Target: phage tail protein from *Salmonella enterica*: SPLTCTPALLNLLAYDRDISRFDGEPLELFRRRVAYAFVNARDAGSVEGFISIFERLGIGYVELLERQPGIDWDVIQVRVTDSQIATNTQLMIQIIRQYGRTCRRYQFEVITSEQ

Starting antibody, heavy chain (HC) and light chain (LC) variable domains, each numbered sequentially along its own chain: VH: EVQLQQSGPELVRPGASMKISCKASGYTITDYNMNWVKQSHGKNLEWIGLIYTFNGNTSYNQKFKGKATLTVDKSSSTAYMELLSLTSEDSAVYYCARTNYKKGSLRAMDYWGQGTTLTVSS VL: QAVVTQESALTTSPGETVTLTCRSSTGAVTTSNYANWVQEKPDHLFTGLIGGTSNRFPGVPARFSGSLIGDKAALTITGAQTEDEAIYFCALAYGPLRVFGGGTKLTVL

Here is the predicted structure of the unmutated complex.
Amino acid sequence: SPLTCTPALLNLLAYDRDISRFDGEPLELFRRRVAYAFVNARDAGSVEGFISIFERLGIGYVELLERQPGIDWDVIQVRVTDSQIATNTQLMIQIIRQYGRTCRRYQFEVITSEQ
Amino acid sequence: EVQLQQSGPELVRPGASMKISCKASGYTITDYNMNWVKQSHGKNLEWIGLIYTFNGNTSYNQKFKGKATLTVDKSSSTAYMELLSLTSEDSAVYYCARTNYKKGSLRAMDYWGQGTTLTVSS
Amino acid sequence: QAVVTQESALTTSPGETVTLTCRSSTGAVTTSNYANWVQEKPDHLFTGLIGGTSNRFPGVPARFSGSLIGDKAALTITGAQTEDEAIYFCALAYGPLRVFGGGTKLTVL
């Protein structure tokens, strides 16, 4: 299992599943990305599934907003809280790069979690 | 065998706080997220929130923000819920429940603790 | 604001097929509501049965199945047994929120 295996095997599985560790990525998160690579890839084919990837990787629930007033038609906004983006920016970028829709541009819309 | 063992029943005074524990055994606690659920007078279930046990992130029902705080201690395989500023409306049975995340079962609760009865009396 | 509605009580007999339903006040239940069915037996014994509408958890008897029927989530018990007498809750997801129904008390005579 990628969650528990030796580092040598983990790196082999990561290579096989097209997962690269980003700078500063905690090992536990990297293991989780490798472990769920297949499920994440299957889920990427729908809006609901794409949203579930954020949940599965510990960011929490995010909204996807399309065709918003004043926003170009090909832009998808990912609505997140300030705390989500502060601790997960690189992970969110990786999710979008690996699983995002082609021919679309993604922007973060940041809201305050609470006051 | 997967088990979630909760702390015992509590009788507390209004205005106090208290912490319920949920010890996981039979699996690695960081592999599954932990939910907390309130059952009022033997019937109505309310979802309180979720903790992502591998990184400590939380997601709360807005109704319980400020009332409940969820934490996890990975080394003791124990999740905790602290309830603040208790009133008689907080008297209920509280459960921890594990999320099964495979096969599109997002936040689905499979194994439950035995429940912790909280009585808030004046 | 969503309200999840279940039958308050149903009666069946051993060997019969019974179906419990779970309705959303906001519209038709879909797979995006990730219906979750949970069984409560006496003295607060809760056990998960079904998640993600139809995915039976390991160890749950095959007689339990989940589906969408019309605009509702459904739990079907094919060949009910006396030990199936319990209260059954459904929970539906609405984005980050989970909302439970009021529970259906199933009596098996």

Everything below, structures and outcomes alike, is computed; no binding has been measured in an assay.

In the presence of LC Pro96→Leu, binding to the target appears strongly diminished in the prediction, so the starting design remains the current lead. Pro96 sits in CDR-L3 and packs against the target's Tyr61. With leucine there, the model no longer settles on a reliable binding arrangement. Leucine is also nonpolar, so greasiness alone does not seem to be enough; the rigidity of proline may matter here.

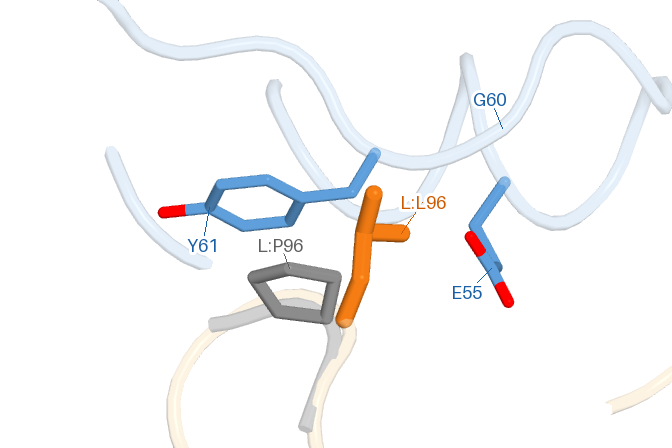
Close-up of LC Pro96→Leu laid onto the earlier design's pose, with the old side chain gray, the new one orange, and the target's Glu55, Gly60 and Tyr61 blue. The close-ups each come from a single predicted structure, whose polar contacts are dashed; the description keeps to bonds found in a majority of the models.

As a variant of the current lead, HC Phe54→Leu + LC Pro96→Lys is predicted to be a much weaker binder of the target, and the lead is unchanged. In CDR-H2, Phe54 packs on the target's Arg32, Leu57 and Gly58, while LC Pro96 again covers Tyr61. Neither replacement has a dependable modelled contact. Lysine puts a flexible, charged chain where a compact ring was, which may contribute, but the pair does not show how much the Phe54 edit costs.

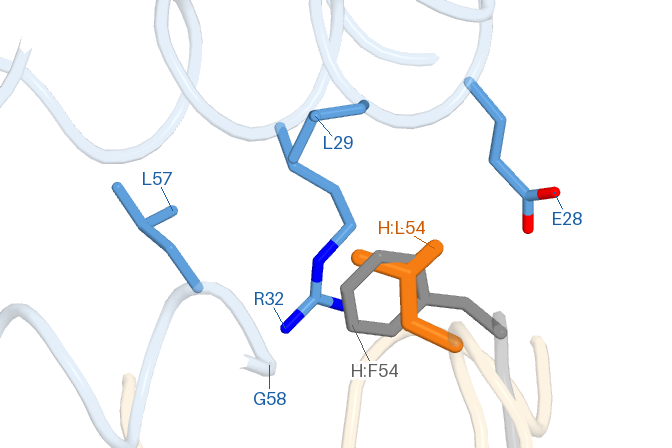
Close-up of HC Phe54→Leu, with the target's Glu28, Leu29, Arg32, Leu57 and Gly58.

Variant HC Asn55→Thr + HC Tyr101→Phe is annotated as affinity-enhancing by the prediction, and it becomes the current lead. In CDR-H2, the Asn55 side chain hydrogen-bonds to the backbone of the target's Gly58; Thr55 keeps that bond and also packs on the glycine. In CDR-H3, Tyr101 only grazes the target's Arg32, Tyr36 and Arg56, whereas Phe101 packs firmly on Tyr36 and Arg56. Losing the polar hydroxyl may suit this contact. The gain belongs to the pair, as neither edit is tested alone.

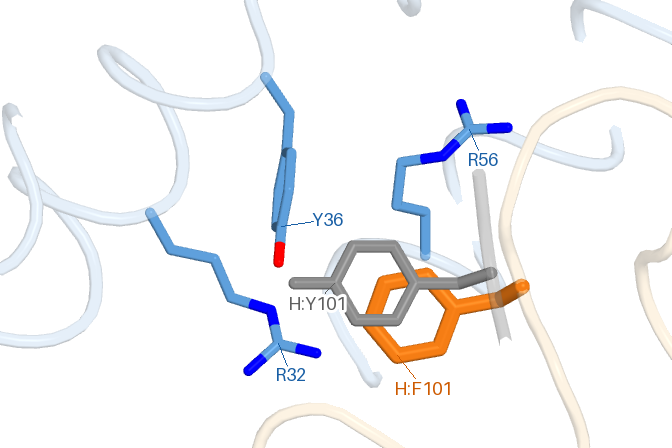
Close-up of HC Tyr101→Phe, with the target's Arg32, Tyr36 and Arg56.

The HC Phe54→Ile + HC Arg107→Lys variant gains affinity in the prediction and is carried forward as the current lead. Ile54 keeps the packing of Phe54 on the target's Glu28, Leu29 and Arg32, so a smaller nonpolar side chain appears sufficient. In CDR-H3, Arg107 has a salt bridge with Glu55 and packs on Tyr61, but Lys107 makes only light contact with both. Elsewhere, HC Lys74 regains a salt bridge with Glu28 and HC Lys65 bonds to the backbone of Ser113. These gains may offset the loss at 107, though the contacts do not settle it.

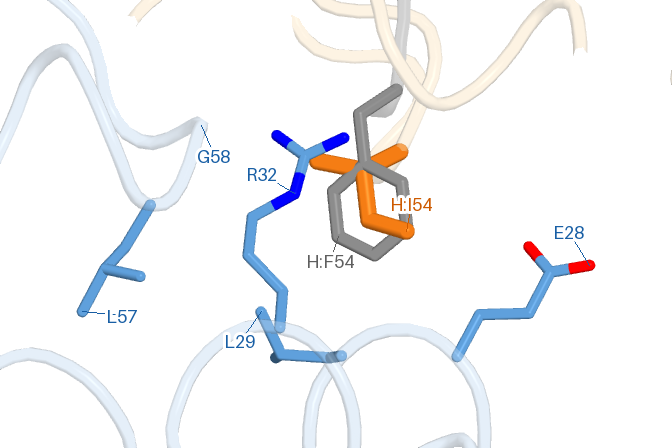
Close-up of HC Phe54→Ile, with the target's Glu28, Leu29, Arg32, Leu57 and Gly58.

Once LC Thr31→Asn + LC Gly95→Trp is made, the interaction with the target is badly undermined, according to the model, and the current lead stays. Thr31 in CDR-L1 lightly touches the target's Glu48, and Gly95 in CDR-L3 lightly touches Tyr61. The variant yields no trustworthy placement for either new residue. Tryptophan is far larger than glycine and may crowd the area next to Pro96, but the asparagine cannot be cleared of blame.

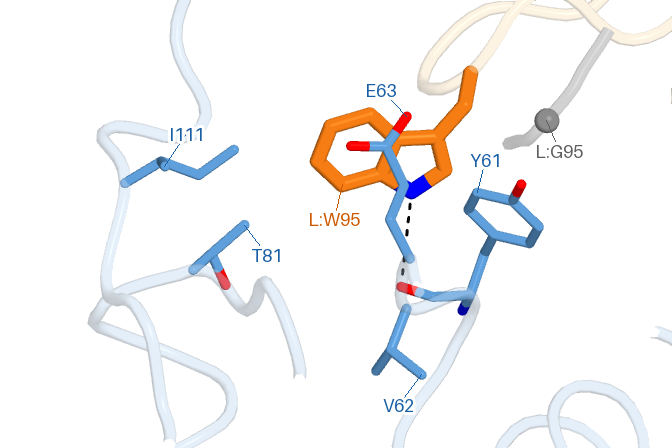
Close-up of LC Gly95→Trp, with the target's Tyr61, Val62, Glu63, Thr81 and Ile111.

In the presence of HC Asn57→Gly + HC Leu106→Gly, binding to the target appears diminished in the prediction, and the lead is kept. Asn57, in CDR-H2, uses its side chain to hydrogen-bond to the backbone of the target's Gly58 and Ile59 and to Asn88. Leu106, in CDR-H3, packs on Ser52 and Glu55. Both glycines lose lasting contact, as expected when a side chain is removed. HC Lys107 now forms a salt bridge with Glu55, which does not appear to make up the deficit.

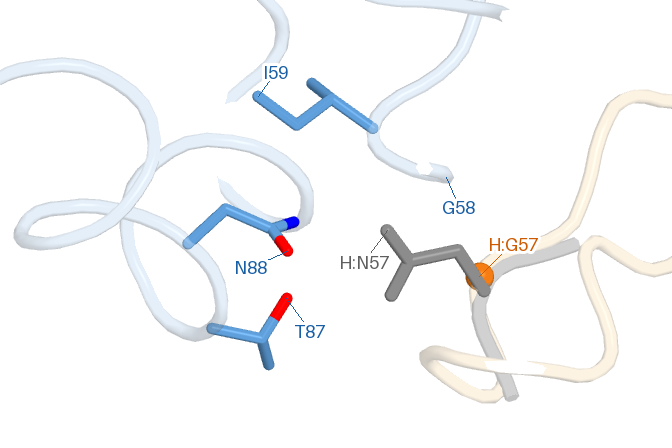
Close-up of HC Asn57→Gly, with the target's Gly58, Ile59, Thr87 and Asn88.

As a variant of the current lead, HC Asn57→Thr + LC Gly95→Glu is predicted to be a far weaker binder of the target, so nothing is carried forward. Asn57 is the CDR-H2 residue bonded to Gly58, Ile59 and Asn88; Gly95 lightly touches Tyr61. The modelled complex becomes unreliable, leaving no contacts to compare. Glutamate brings both bulk and negative charge to position 95, a plausible problem, but the shorter Thr57 could also contribute.

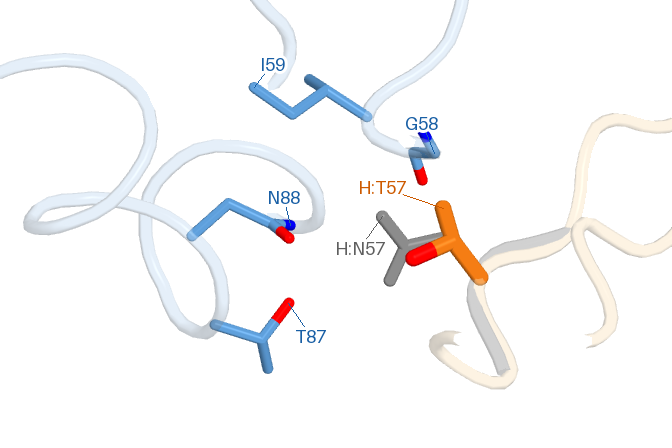
Close-up of HC Asn57→Thr laid onto the earlier design's pose, with the target's Gly58, Ile59, Thr87 and Asn88.

Variant HC Leu106→Ala is annotated as affinity-preserving by the prediction; being no better, it is not carried forward. Leu106 packs on the target's Ser52 and Glu55, and the small Ala106 has no steady contact with either. HC Lys107 gains a salt bridge with Glu55, while LC Arg98 loses its own with the same residue. One charge contact may be standing in for another. Taken alone, trimming this leucine appears tolerable.

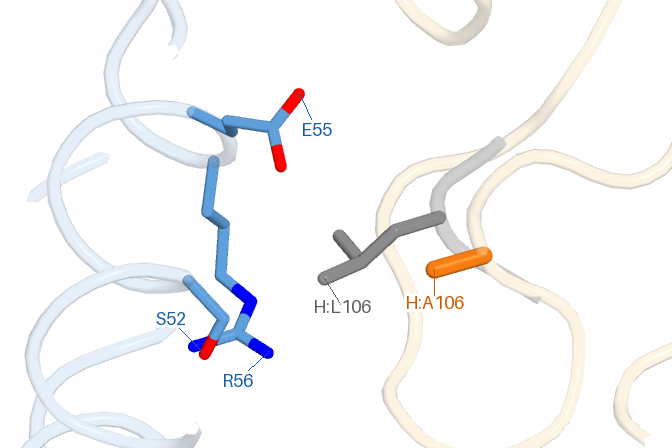
Close-up of HC Leu106→Ala, with the target's Ser52, Glu55 and Arg56.

The HC Tyr32→His variant gains affinity in the prediction and becomes the current lead. Tyr32 is in CDR-H1 without steady target contact, and His32 makes only a faint one with the target's Arg32. HC Lys107 now packs on Glu55, but HC Phe101 loses its packing on Tyr36 and Arg56. The contacts do not explain the improvement, which here comes from a single edit.

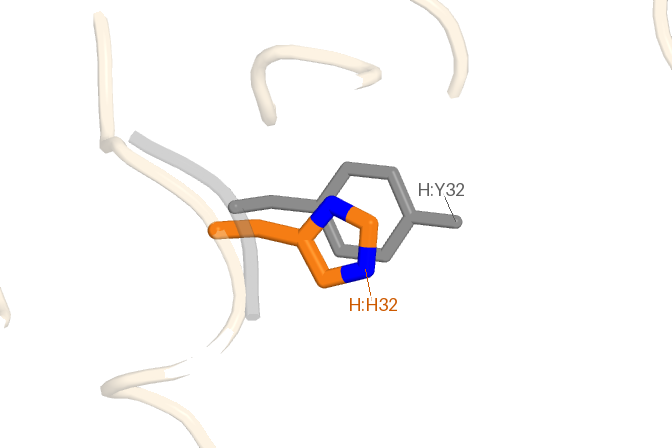
Close-up of HC Tyr32→His, with no target residue drawn.

Once HC Thr55→Glu + LC Tyr34→Met is made, the interaction with the target is severely undermined in the prediction, and the current lead stands. Thr55 bonds to the backbone of the target's Gly58 and packs on it. LC Tyr34, in CDR-L1, hydrogen-bonds to Glu48, a bond that methionine's side chain is poorly suited to replace. Glutamate is larger and charged where threonine fits closely. Either change could be responsible, since the model gives no firm pose.

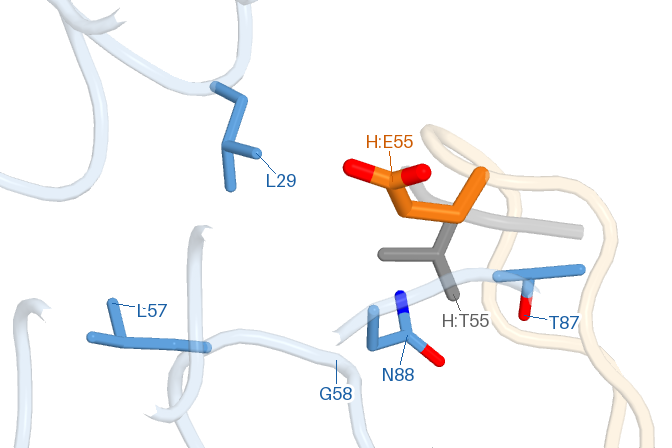
Close-up of HC Thr55→Glu laid onto the earlier design's pose, with the target's Leu29, Leu57, Gly58, Thr87 and Asn88.

In the presence of HC Thr55→Ala + HC Leu106→Phe, binding to the target appears greatly diminished in the prediction, and the lead is retained. Alanine has no side-chain hydroxyl with which to keep Thr55's bond to the backbone of Gly58. At 106, leucine packs on Ser52, Glu55 and Arg56, and phenylalanine is bulkier. The predicted arrangement is too uncertain to divide the loss between them.

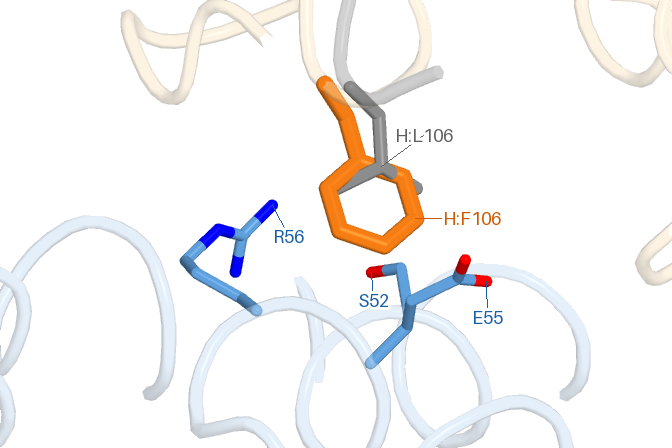
Close-up of HC Leu106→Phe, with the target's Ser52, Glu55 and Arg56.

As a variant of the current lead, HC Thr30→Pro + LC Gly95→Leu is predicted to be a far weaker binder of the target and is set aside. Thr30, in CDR-H1, hydrogen-bonds through its backbone to the target's Arg32; proline constrains the backbone and may disturb that bond. Gly95 touches Tyr61 lightly, and leucine adds bulk there. No reliable pose emerges, so the two effects remain entangled.

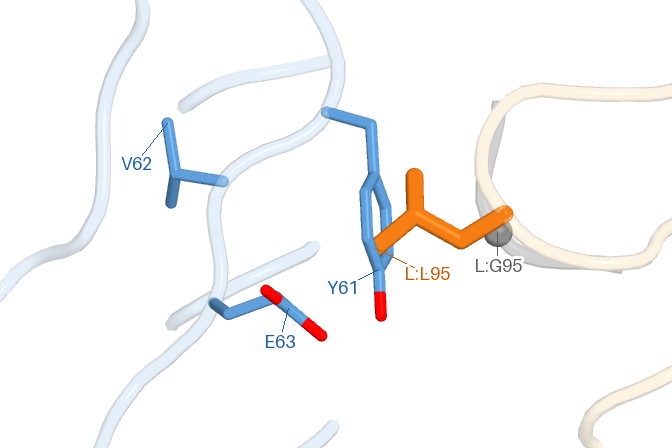
Close-up of LC Gly95→Leu laid onto the earlier design's pose, with the target's Tyr61, Val62 and Glu63.

Variant HC His32→Asp + HC Leu106→Phe is annotated as affinity-lowering by the prediction, leaving the lead in place. Asp32 touches the target's Arg32 as lightly as His32 does. Phe106 still packs on Ser52 and Glu55 but loses Arg56. This time the pose holds, so Phe106 does not by itself rule out a modelled complex. HC Lys107 gains a salt bridge with Glu55, yet the variant still falls behind, for reasons the contacts leave open.

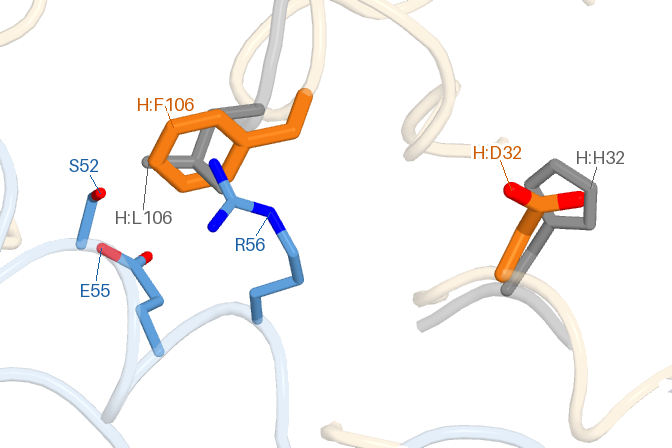
Close-up of HC Leu106→Phe and HC His32→Asp, with the target's Ser52, Glu55 and Arg56.

The HC Asn57→Leu + LC Tyr34→Trp variant gains affinity in the prediction and becomes the current lead. Leu57 gives up Asn57's hydrogen bonds to Gly58, Ile59 and Asn88, and instead packs on Ile59, Ser83 and Gln84. Trp34 gives up the bond to Glu48 and only brushes Ser52. Nonpolar packing at 57 may outweigh the lost polar contacts, though the tryptophan's share is unknown.

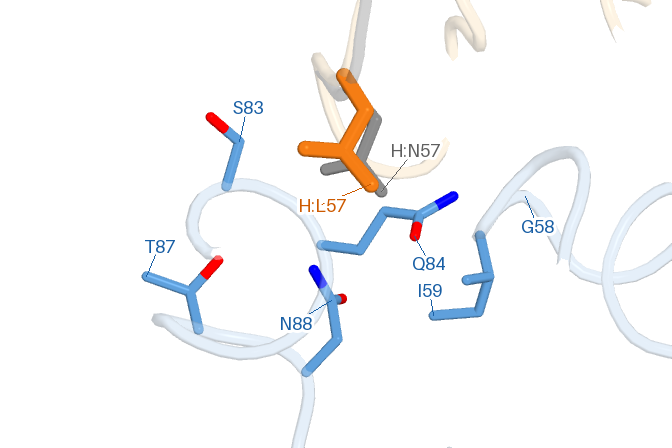
Close-up of HC Asn57→Leu, with the target's Gly58, Ile59, Ser83, Gln84, Thr87 and Asn88.

Once HC Leu57→Gln + HC Phe101→Gln is made, the interaction with the target is undermined in the prediction, and the lead is not replaced. Gln57 hydrogen-bonds to Ser83 and packs on Gln84, but no longer packs on Ile59. Gln101 merely skims Arg32, Tyr36 and Arg56, where Phe101 packs on Tyr36 and Arg56. Swapping two nonpolar side chains for polar ones probably weakens this packing, with the split between them unresolved.

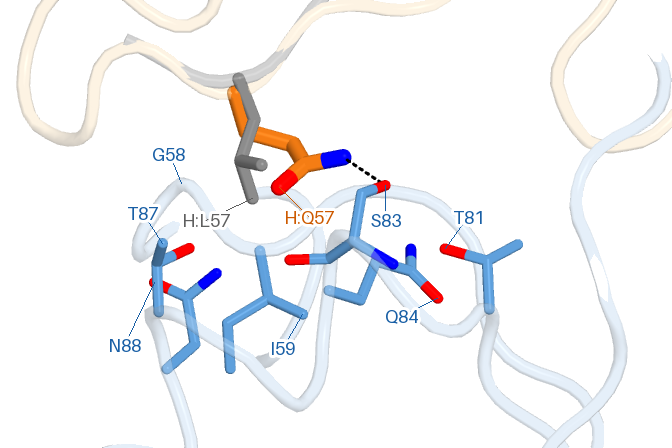
Close-up of HC Leu57→Gln, with the target's Gly58, Ile59, Thr81, Ser83, Gln84, Thr87 and Asn88.

The best design overall is therefore the one carrying HC Asn57→Leu + LC Tyr34→Trp on top of the earlier accepted edits, and it is predicted to be far better than the start: VH: EVQLQQSGPELVRPGASMKISCKASGYTITDHNMNWVKQSHGKNLEWIGLIYTITGLTSYNQKFKGKATLTVDKSSSTAYMELLSLTSEDSAVYYCARTNFKKGSLKAMDYWGQGTTLTVSS VL: QAVVTQESALTTSPGETVTLTCRSSTGAVTTSNWANWVQEKPDHLFTGLIGGTSNRFPGVPARFSGSLIGDKAALTITGAQTEDEAIYFCALAYGPLRVFGGGTKLTVL

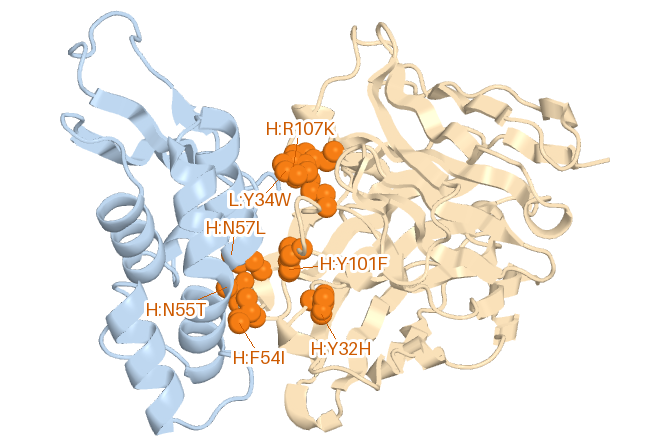
The whole final complex, target pale blue and binder pale orange, with the side chains that differ from the start as orange spheres.

For this target, the predictions favor a heavy chain that combines close nonpolar packing with a few well-placed polar contacts. HC 54 suits isoleucine against Glu28, Leu29 and Arg32. HC 55 favors threonine, small enough to pack on Gly58 and able to bond to its backbone; alanine and glutamate there both appear in heavily losing pairs. HC 57 does best with leucine over Ile59, Ser83 and Gln84, and HC 101 with phenylalanine on Tyr36 and Arg56, although both gains came in pairs.

The target's acidic residues favor positive partners: HC Lys74 for Glu28, HC Lys65 for Glu114 and LC Arg98 for Glu55. HC Tyr52 also bonds to Glu55. These binder positions were never varied, so their importance is inferred from contacts alone. HC 106 tolerates alanine, while HC 32 favors histidine for reasons that remain unclear.

On the light chain, the clearest advice is to keep Pro96 against Tyr61: leucine alone is predicted to be very costly, and lysine fares no better in a pair. Gly95 is best left alone too, since tryptophan, glutamate and leucine all occur in heavily losing pairs, though none was tested by itself.